A tryptophan, set among leucines and valines, marked this largely helical site on FliS, a bacterial flagellar secretion chaperone. The binder was a four-helix minibinder of 64 residues.

Target: MATDTRARQYNHTSVHTADRGKLLLMVYDVAIGSLLDAQKSMNDKDFQQKGQHMDRALRAIAELRKSLDMEKGQEIARSLERLYEFMMHRMTEANFNNQADHLDVVVNILQDLRETWGQVVQQHASESPEQTAVAAPRAGFLA

Starting binder: MISDFAEALKEFYSEEMLQKFHKLLKKKKNSLASKLIEFIEENEDLDVEELYKKWDKKQKKKKK

This is the structural model for those sequences.
Amino acid sequence: MATDTRARQYNHTSVHTADRGKLLLMVYDVAIGSLLDAQKSMNDKDFQQKGQHMDRALRAIAELRKSLDMEKGQEIARSLERLYEFMMHRMTEANFNNQADHLDVVVNILQDLRETWGQVVQQHASESPEQTAVAAPRAGFLA
Amino acid sequence: MISDFAEALKEFYSEEMLQKFHKLLKKKKNSLASKLIEFIEENEDLDVEELYKKWDKKQKKKKK
């Protein structure tokens, strides 16, 4: 099942929501994984590797923030951008002081955001009831 | 070099999708992200440094 999910949707333009949702979630996964790796490197006192992992995490969050195009009239986009700024500020503090436990706050926030986006992606895909009926095993991602 | 990646992210940052995201996030009352978003929305006039300091001070008082 997992390896054979080529089931659909490699056309370039049409039904794009599921694939694009995966890309969004992957960026969150990169950020989270990089922070966890940074925490381990801090605890191991491998500060060269810690810097590499922090840089990767910051780049992933910057992509999430940059893509918030500040859609007109969008208080939600502004609030989310400010949340990313908050997280990056916390990351900079934790990085400078090598405080691995301070990164827990950022990891928790990213996990919450990732989980919520996962729900949005699922709900959006299921809002197309006119599609071929049998092709929609949304069955949760394996929790 | 326009990539599907950038367009994918913009699709989910539409007004409709952001509203869905915001509604679902707010339902997670114990979520740290939900609490911070509310805090951010209640403090529109603070820049990020002031916002961070205010939140951090509030968390330290809770631990006491």
């Amino acid at each position: 099942m997992a390896t054979d999910t080529r089931a659909r949707q490699y056309n370039h333009t049409s039904v794009h929501t599921a694939d694009r949702g995966k890309l969004l979630l992957m960026v969150y996964d990169v950020a989270i994984g990089s922070l966890l790796d940074a925490q381990k490197s801090m605890n191991d006192k491998d500060f060269q590797q810690k810097g590499q992992h922090m840089d990767r995490a910051l780049r992933a969050i910057a992509e999430l923030r940059k893509s918030l195009d500040m859609e007109k009239g969008q208080e939600i986009a502004r609030s989310l951008e400010r949340l990313y700024e908050f997280m990056m500020h916390r990351m900079t503090e934790a990085n400078f002081n090598n405080q691995a436990d301070h990164l827990d706050v950022v990891v928790n926030i990213l996990q919450d955001l990732r989980e919520t986006w996962g729900q949005v992606v699922q709900q959006h895909a299921s809002e197309s009831p006119e599609q071929t009926a049998v092709a929609a095993p949304r069955a949760g991602f394996l929790a | 070099m326009i990539s599907d990646f950038a367009e994918a992210l913009k699709e989910f940052y539409s007004e409709e999708m952001l509203q869905k995201f915001h509604k679902l996030l707010k339902k997670k009352k114990n979520s740290l992200a939900s609490k911070l978003i509310e805090f951010i929305e209640e403090n529109e006039d603070l820049d990020v440094e002031e916002l961070y300091k205010k939140w951090d001070k509030k968390q330290k008082k809770k631990k006491k």

All structures and binding effects here were model predictions, and experiments might show otherwise.

## Mutant 1: F12Y/E15D/Q19A

F12Y/E15D/Q19A was expected to bind about as well as the starting binder, which remained the working design. Tyr12 kept the old phenylalanine's place against the target's Gly21, Leu24 and Trp117 and added a hydrogen bond to the Thr17 backbone. Asp15 still touched target Gln74, while Ala19 gave up Ile76.

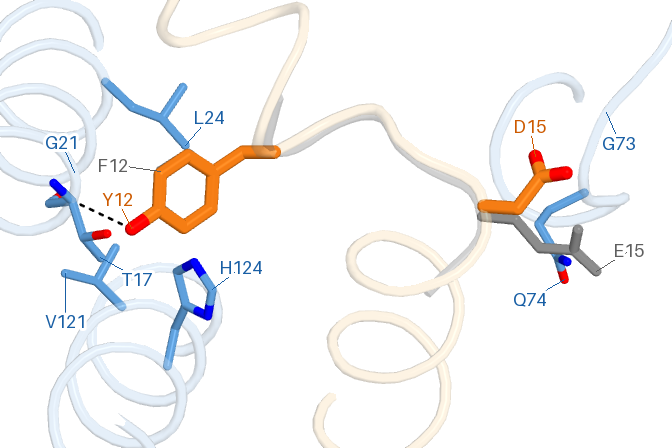
F12Y and E15D near target Thr17, Leu24 and Gln74, with old side chains gray, new ones orange and target residues blue. Dashes in these pictures mark polar contacts in a single prediction; some don't hold up in repeat predictions, and the text doesn't count them.

## Mutant 2: S31T

With S31T, predicted binding stayed about the same, and the change was dropped. Threonine rested against target Asp112 as serine had, its extra methyl finding no new partner.

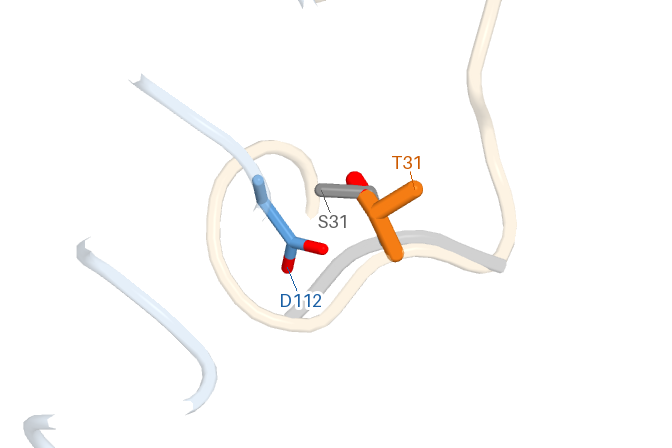
S31T beside target Asp112.

## Mutant 3: I40P/N43Y/L46M

The computed effect of I40P/N43Y/L46M was strongly unfavorable. All three original residues had hydrogen-bonded to target Arg82 through their backbones, and those bonds vanished, along with Ile40's packing on target Leu83. Proline may have distorted the third helix and following loop, but its share was not isolated.

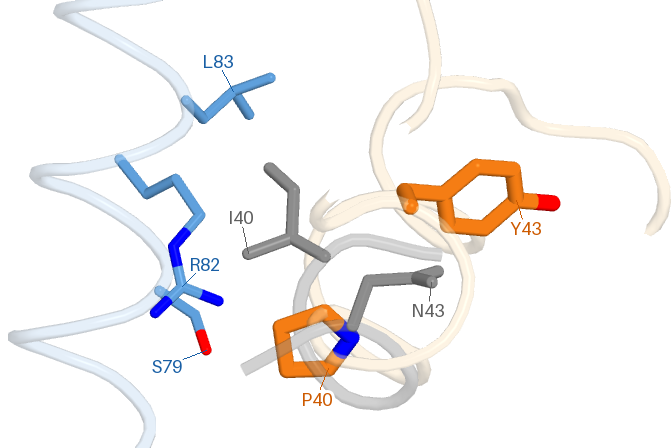
I40P and N43Y near target Ser79, Arg82 and Leu83.

## Mutant 4: F12I/K28S/W55I

Built from the working design, F12I/K28S/W55I was the weaker binder in the model. Ile12 retained target Gly21 and Leu24 but no longer reached Trp117 or the nearby valines, suggesting that this pocket suited a ring. Ser28 lost the lysine's contacts with target Glu115, Thr116 and Gln119, another possible cost. Ile55 still touched target Phe86.

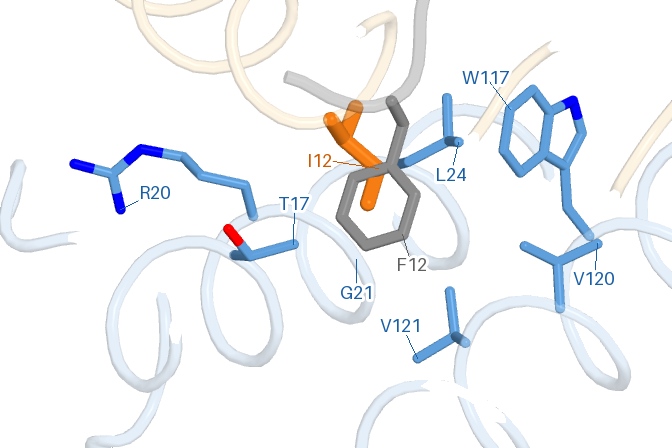
F12I among target Gly21, Leu24 and Trp117.

## Mutant 5: L25F/L32I/L46F

Modeling suggested that L25F/L32I/L46F lost much affinity. At the start of the third helix, Leu32 had packed against target Val105 and Ile109 and made a backbone hydrogen bond to Asp112; Ile32 only grazed them. Phe25 gained packing nearby, perhaps crowding this junction, and Phe46 kept its bond to target Arg82.

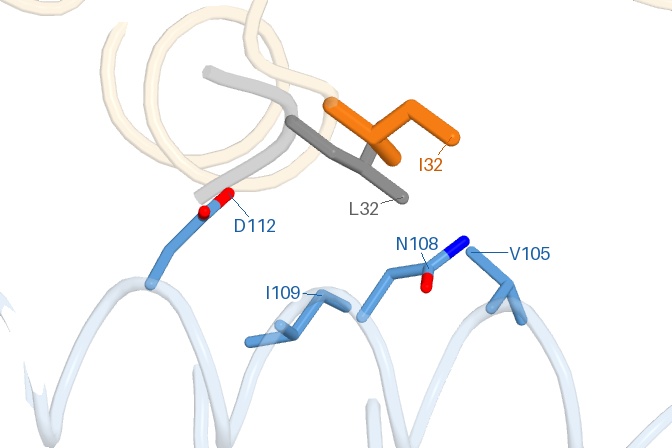
L32I near target Val105, Ile109 and Asp112.

## Mutant 6: Y13Q

Y13Q was expected to bind more tightly and became the working design. In the loop after the first helix, tyrosine had hydrogen-bonded to the target's Leu64 backbone and leaned on Ser67, Leu68 and Trp117. Glutamine kept Trp117, picked up Leu24 and bonded to both the side chain and backbone of Ser67. Its flexible amide, able to donate and accept hydrogen bonds, probably fitted this polar edge better.

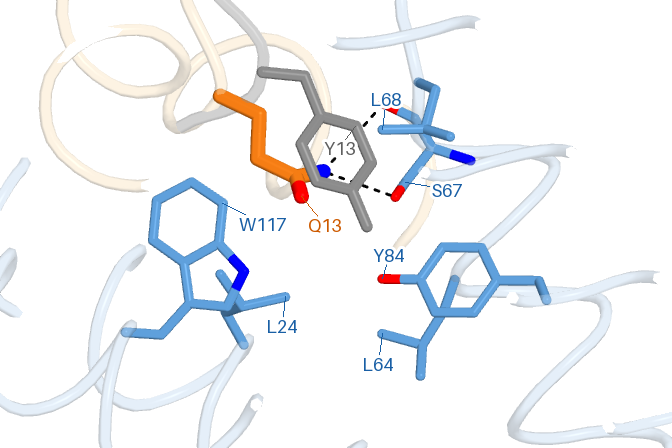
Y13Q near target Leu24, Ser67 and Trp117.

## Mutant 7: S31T

Added to the new working design, S31T again left predicted binding about the same and was not kept. Either side chain simply lay against target Asp112.

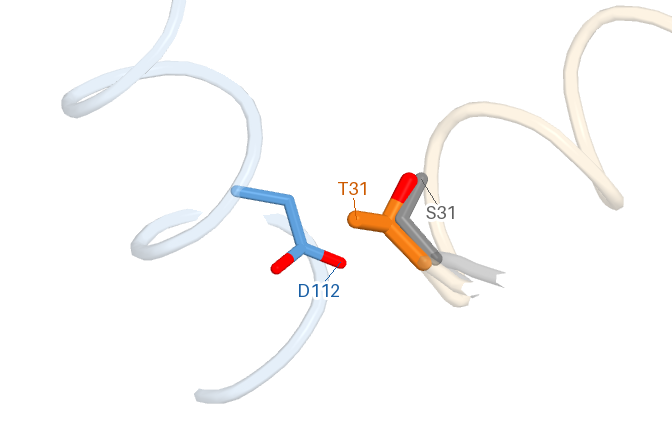
S31T next to target Asp112.

## Mutant 8: K10D

The computed effect of K10D was neutral, so Lys10 stayed. It had lain along target Ser67, Leu68 and Asp69; aspartate kept Ser67 and shifted toward Met70 and Glu71. The like charge of Glu71 brought no evident penalty, perhaps because water screened it.

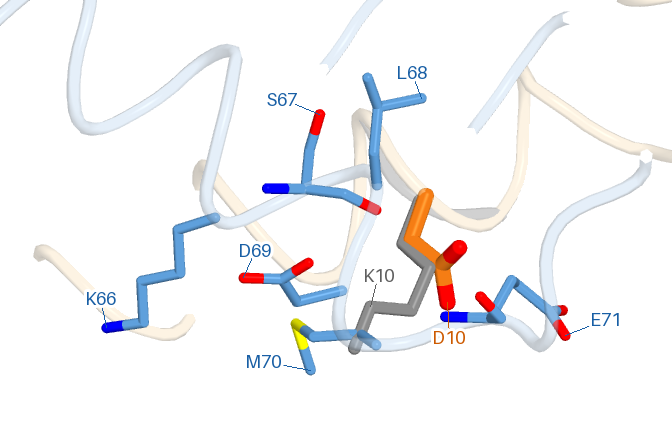
K10D near target Ser67, Asp69 and Glu71.

## Mutant 9: I2V/K20R/S31L

I2V/K20R/S31L was modeled as neither stronger nor weaker and was set aside. Arg20 of the binder preserved the lysine's salt bridge to target Glu127, as suited another long cation. Leu31 still met target Asp112, while the shorter Val2 almost lost Glu63.

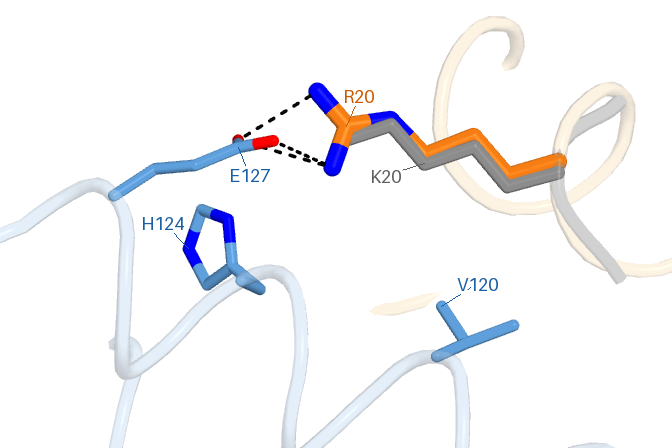
K20R near target Val120 and Glu127.

## Mutant 10: K10Q/L36V/Y52S

Modeling suggested that K10Q/L36V/Y52S retained affinity, leaving the working design unchanged. In the last helix, Ser52 shed the tyrosine's packing on target Phe86 and His89 and its bond to Glu93, yet still hydrogen-bonded to Arg90. The ring thus seemed dispensable, although Gln10's new bond to the target Leu68 backbone may have compensated. Val36 kept the leucine's hydrophobic partners.

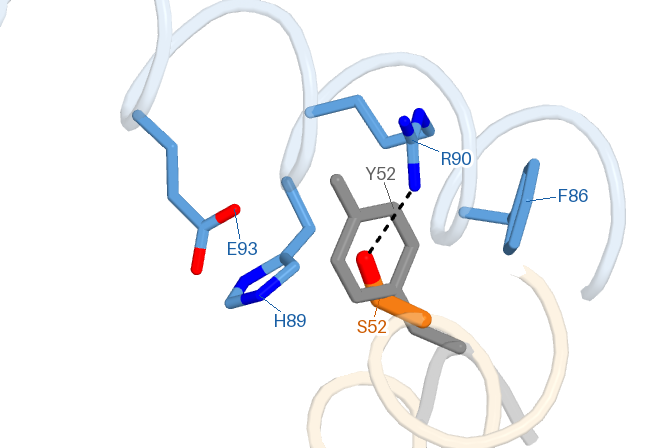
Y52S near target Phe86, His89, Arg90 and Glu93.

## Mutant 11: A8K/S31Y/Y52N

A8K/S31Y/Y52N was expected to bind more tightly, and all three changes entered the working design. Where alanine had only brushed target Arg20, Lys8 packed against it and Leu23, presumably through its hydrocarbon stem. Tyr31 stayed on target Asp112. Asn52 lost target Glu93 but held Phe86, His89 and the bond to Arg90, which also formed a salt bridge with binder Asp56. No single change could be credited.

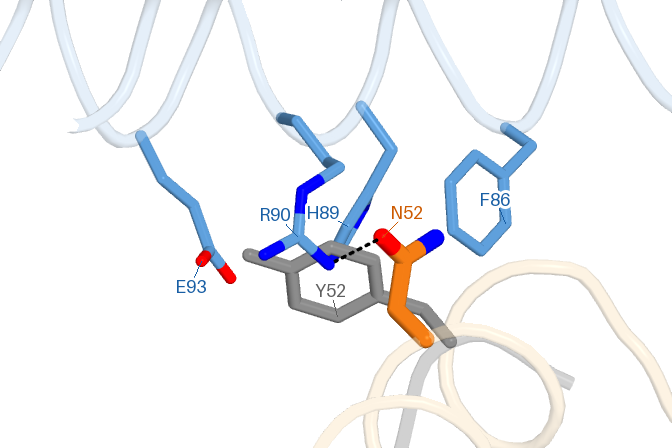
Y52N near target Phe86, His89 and Arg90.

## Mutant 12: F21A/L46M/L51D

With F21A/L46M/L51D, predicted binding was far worse. Phe21, in the second helix, had filled a patch formed by target Ile76, Leu80, Leu113, Thr116 and Trp117; alanine reached only Trp117, probably leaving a cavity. Met46 also lost its backbone bond to target Arg82, and a new salt bridge from Asp51 to that arginine did not rescue the mutant.

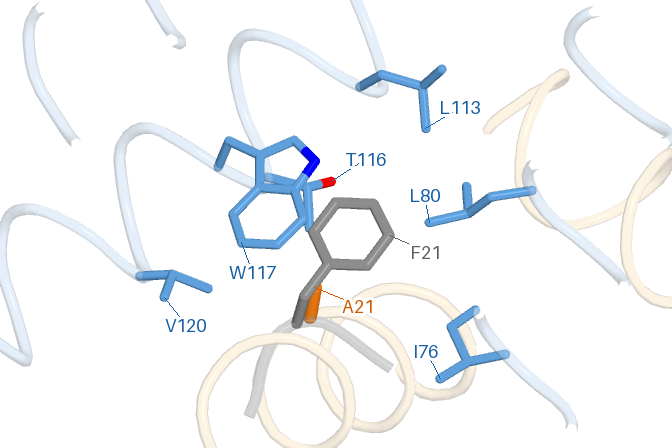
F21A among target Ile76, Leu80, Leu113 and Trp117.

## Mutant 13: L32V

The computed effect of L32V was neutral, and leucine stayed. Valine traded target Val105 and Ile109 for Asn108 but kept the backbone bond to Asp112. That bond, lost in the isoleucine mutant, may have mattered more than the packing.

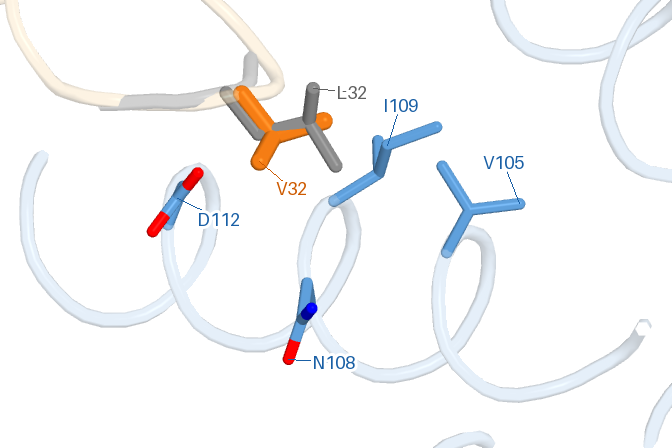
L32V near target Val105, Asn108, Ile109 and Asp112.

## Mutant 14: F5L/Q13H/A33K

F5L/Q13H/A33K was much the weaker binder in the model. His13 preserved the bonds to target Ser67, and Leu5 still packed on Leu23 and Val27, though without the backbone bond to Glu63. Ala33 had nestled against target Ile109 and Leu113; lysine left both for Asn108 and Gln111, suggesting a poor fit for a long, charged group.

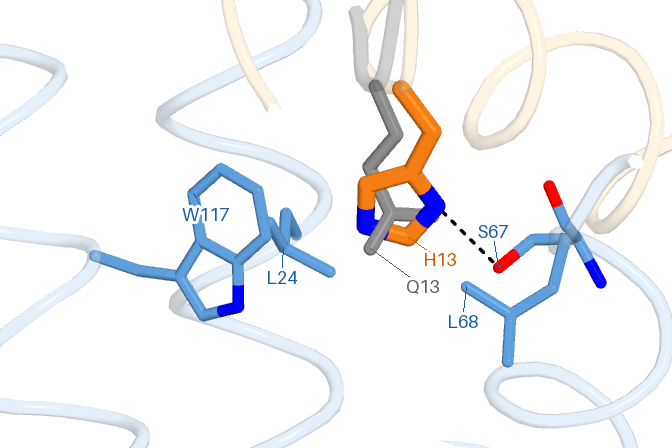
Q13H near target Leu24, Ser67, Leu68 and Trp117.

## Mutant 15: K28G/E44A/N52Q

Modeling suggested that K28G/E44A/N52Q lost affinity. Gly28 gave up the lysine's hold on target Thr116 and Gln119, echoing the serine mutant. Gln52 kept its packing but lost the hydrogen bond to target Arg90, so either loss could have contributed. Position 44 scarcely met the target before or after.

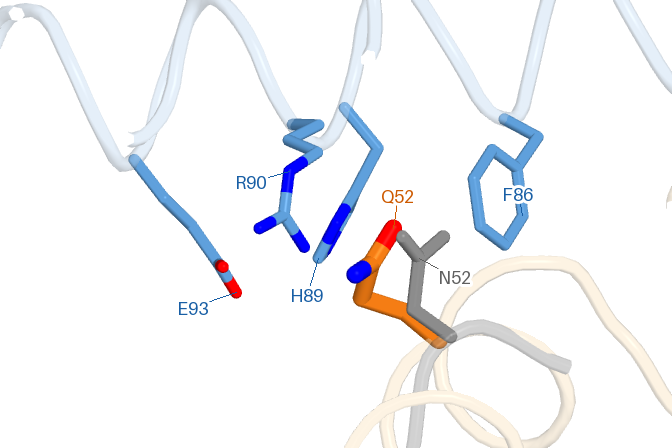
N52Q near target Phe86, His89 and Arg90.

## Mutant 16: F5G/K8D/A33Y

F5G/K8D/A33Y was expected to bind far less tightly. Gly5 surrendered the phenylalanine's packing on target Leu23 and Val27 and may have loosened the first helix. Asp8 gained a salt bridge to target Arg20 but lost Leu23. Tyr33, like lysine before it, lost target Leu113, again hinting at limited room.

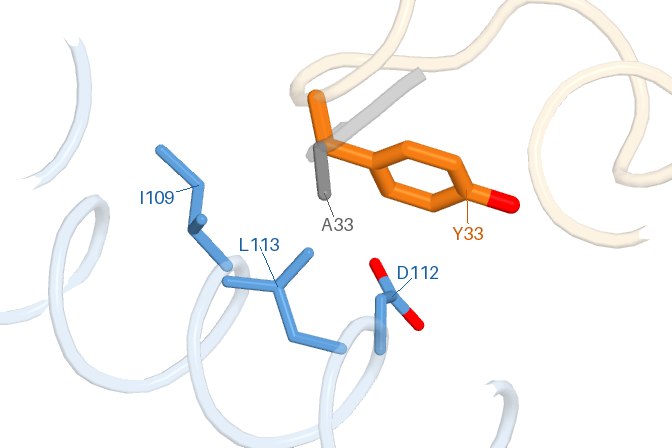
A33Y near target Ile109, Asp112 and Leu113.

## Mutant 17: K8L/K10Q/N52S

With K8L/K10Q/N52S, predicted binding was about the same, and the changes were dropped. Leu8 left target Arg20 but kept Leu23, Gln10 again bonded to the Leu68 backbone, and Ser52 lost His89 while keeping a bond to Arg90.

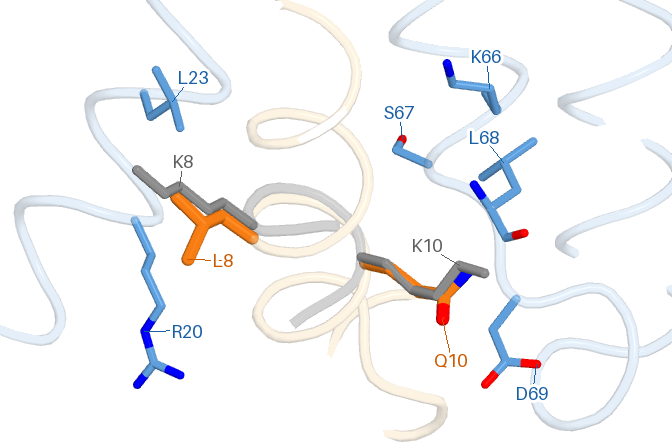
K10Q and K8L near target Arg20, Leu23 and Leu68.

## What the target wanted

The best design was mutant 11, carrying A8K/Y13Q/S31Y/Y52N, with a confidently modeled interface and stronger predicted binding than the start.

Final binder: MISDFAEKLKEFQSEEMLQKFHKLLKKKKNYLASKLIEFIEENEDLDVEELNKKWDKKQKKKKK

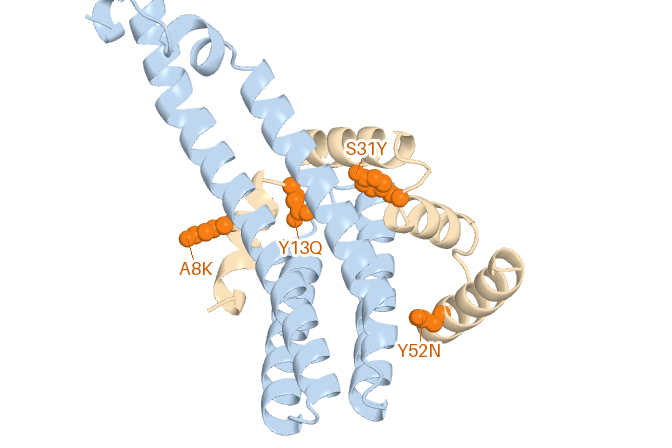
The final complex, with the target pale blue, the binder pale orange and side chains differing from the start as orange spheres.

The predictions favored aromatic rings at binder positions 12 and 21, on the hydrophobic surfaces around target Trp117, with Phe5 against Leu23 and Val27 and a small Ala33 against Ile109 and Leu113. They also favored keeping Lys28 within reach of target Gln119. These preferences were inferred from combined changes. The only isolated gain came from Gln13, hydrogen-bonded to target Ser67.

Elsewhere, the models favored a compact polar residue at binder position 52 bonding to target Arg90, and intact backbone bonds to target Asp112 from positions 32 and 33 and to Arg82 from positions 40, 43 and 46. Binder positions 10 and 31 tolerated varied side chains. The changes to avoid, on these predictions, were shrinking the aromatic anchors or Lys28, enlarging Ala33 and disturbing the turn around target Arg82; new salt bridges did not make up for such losses.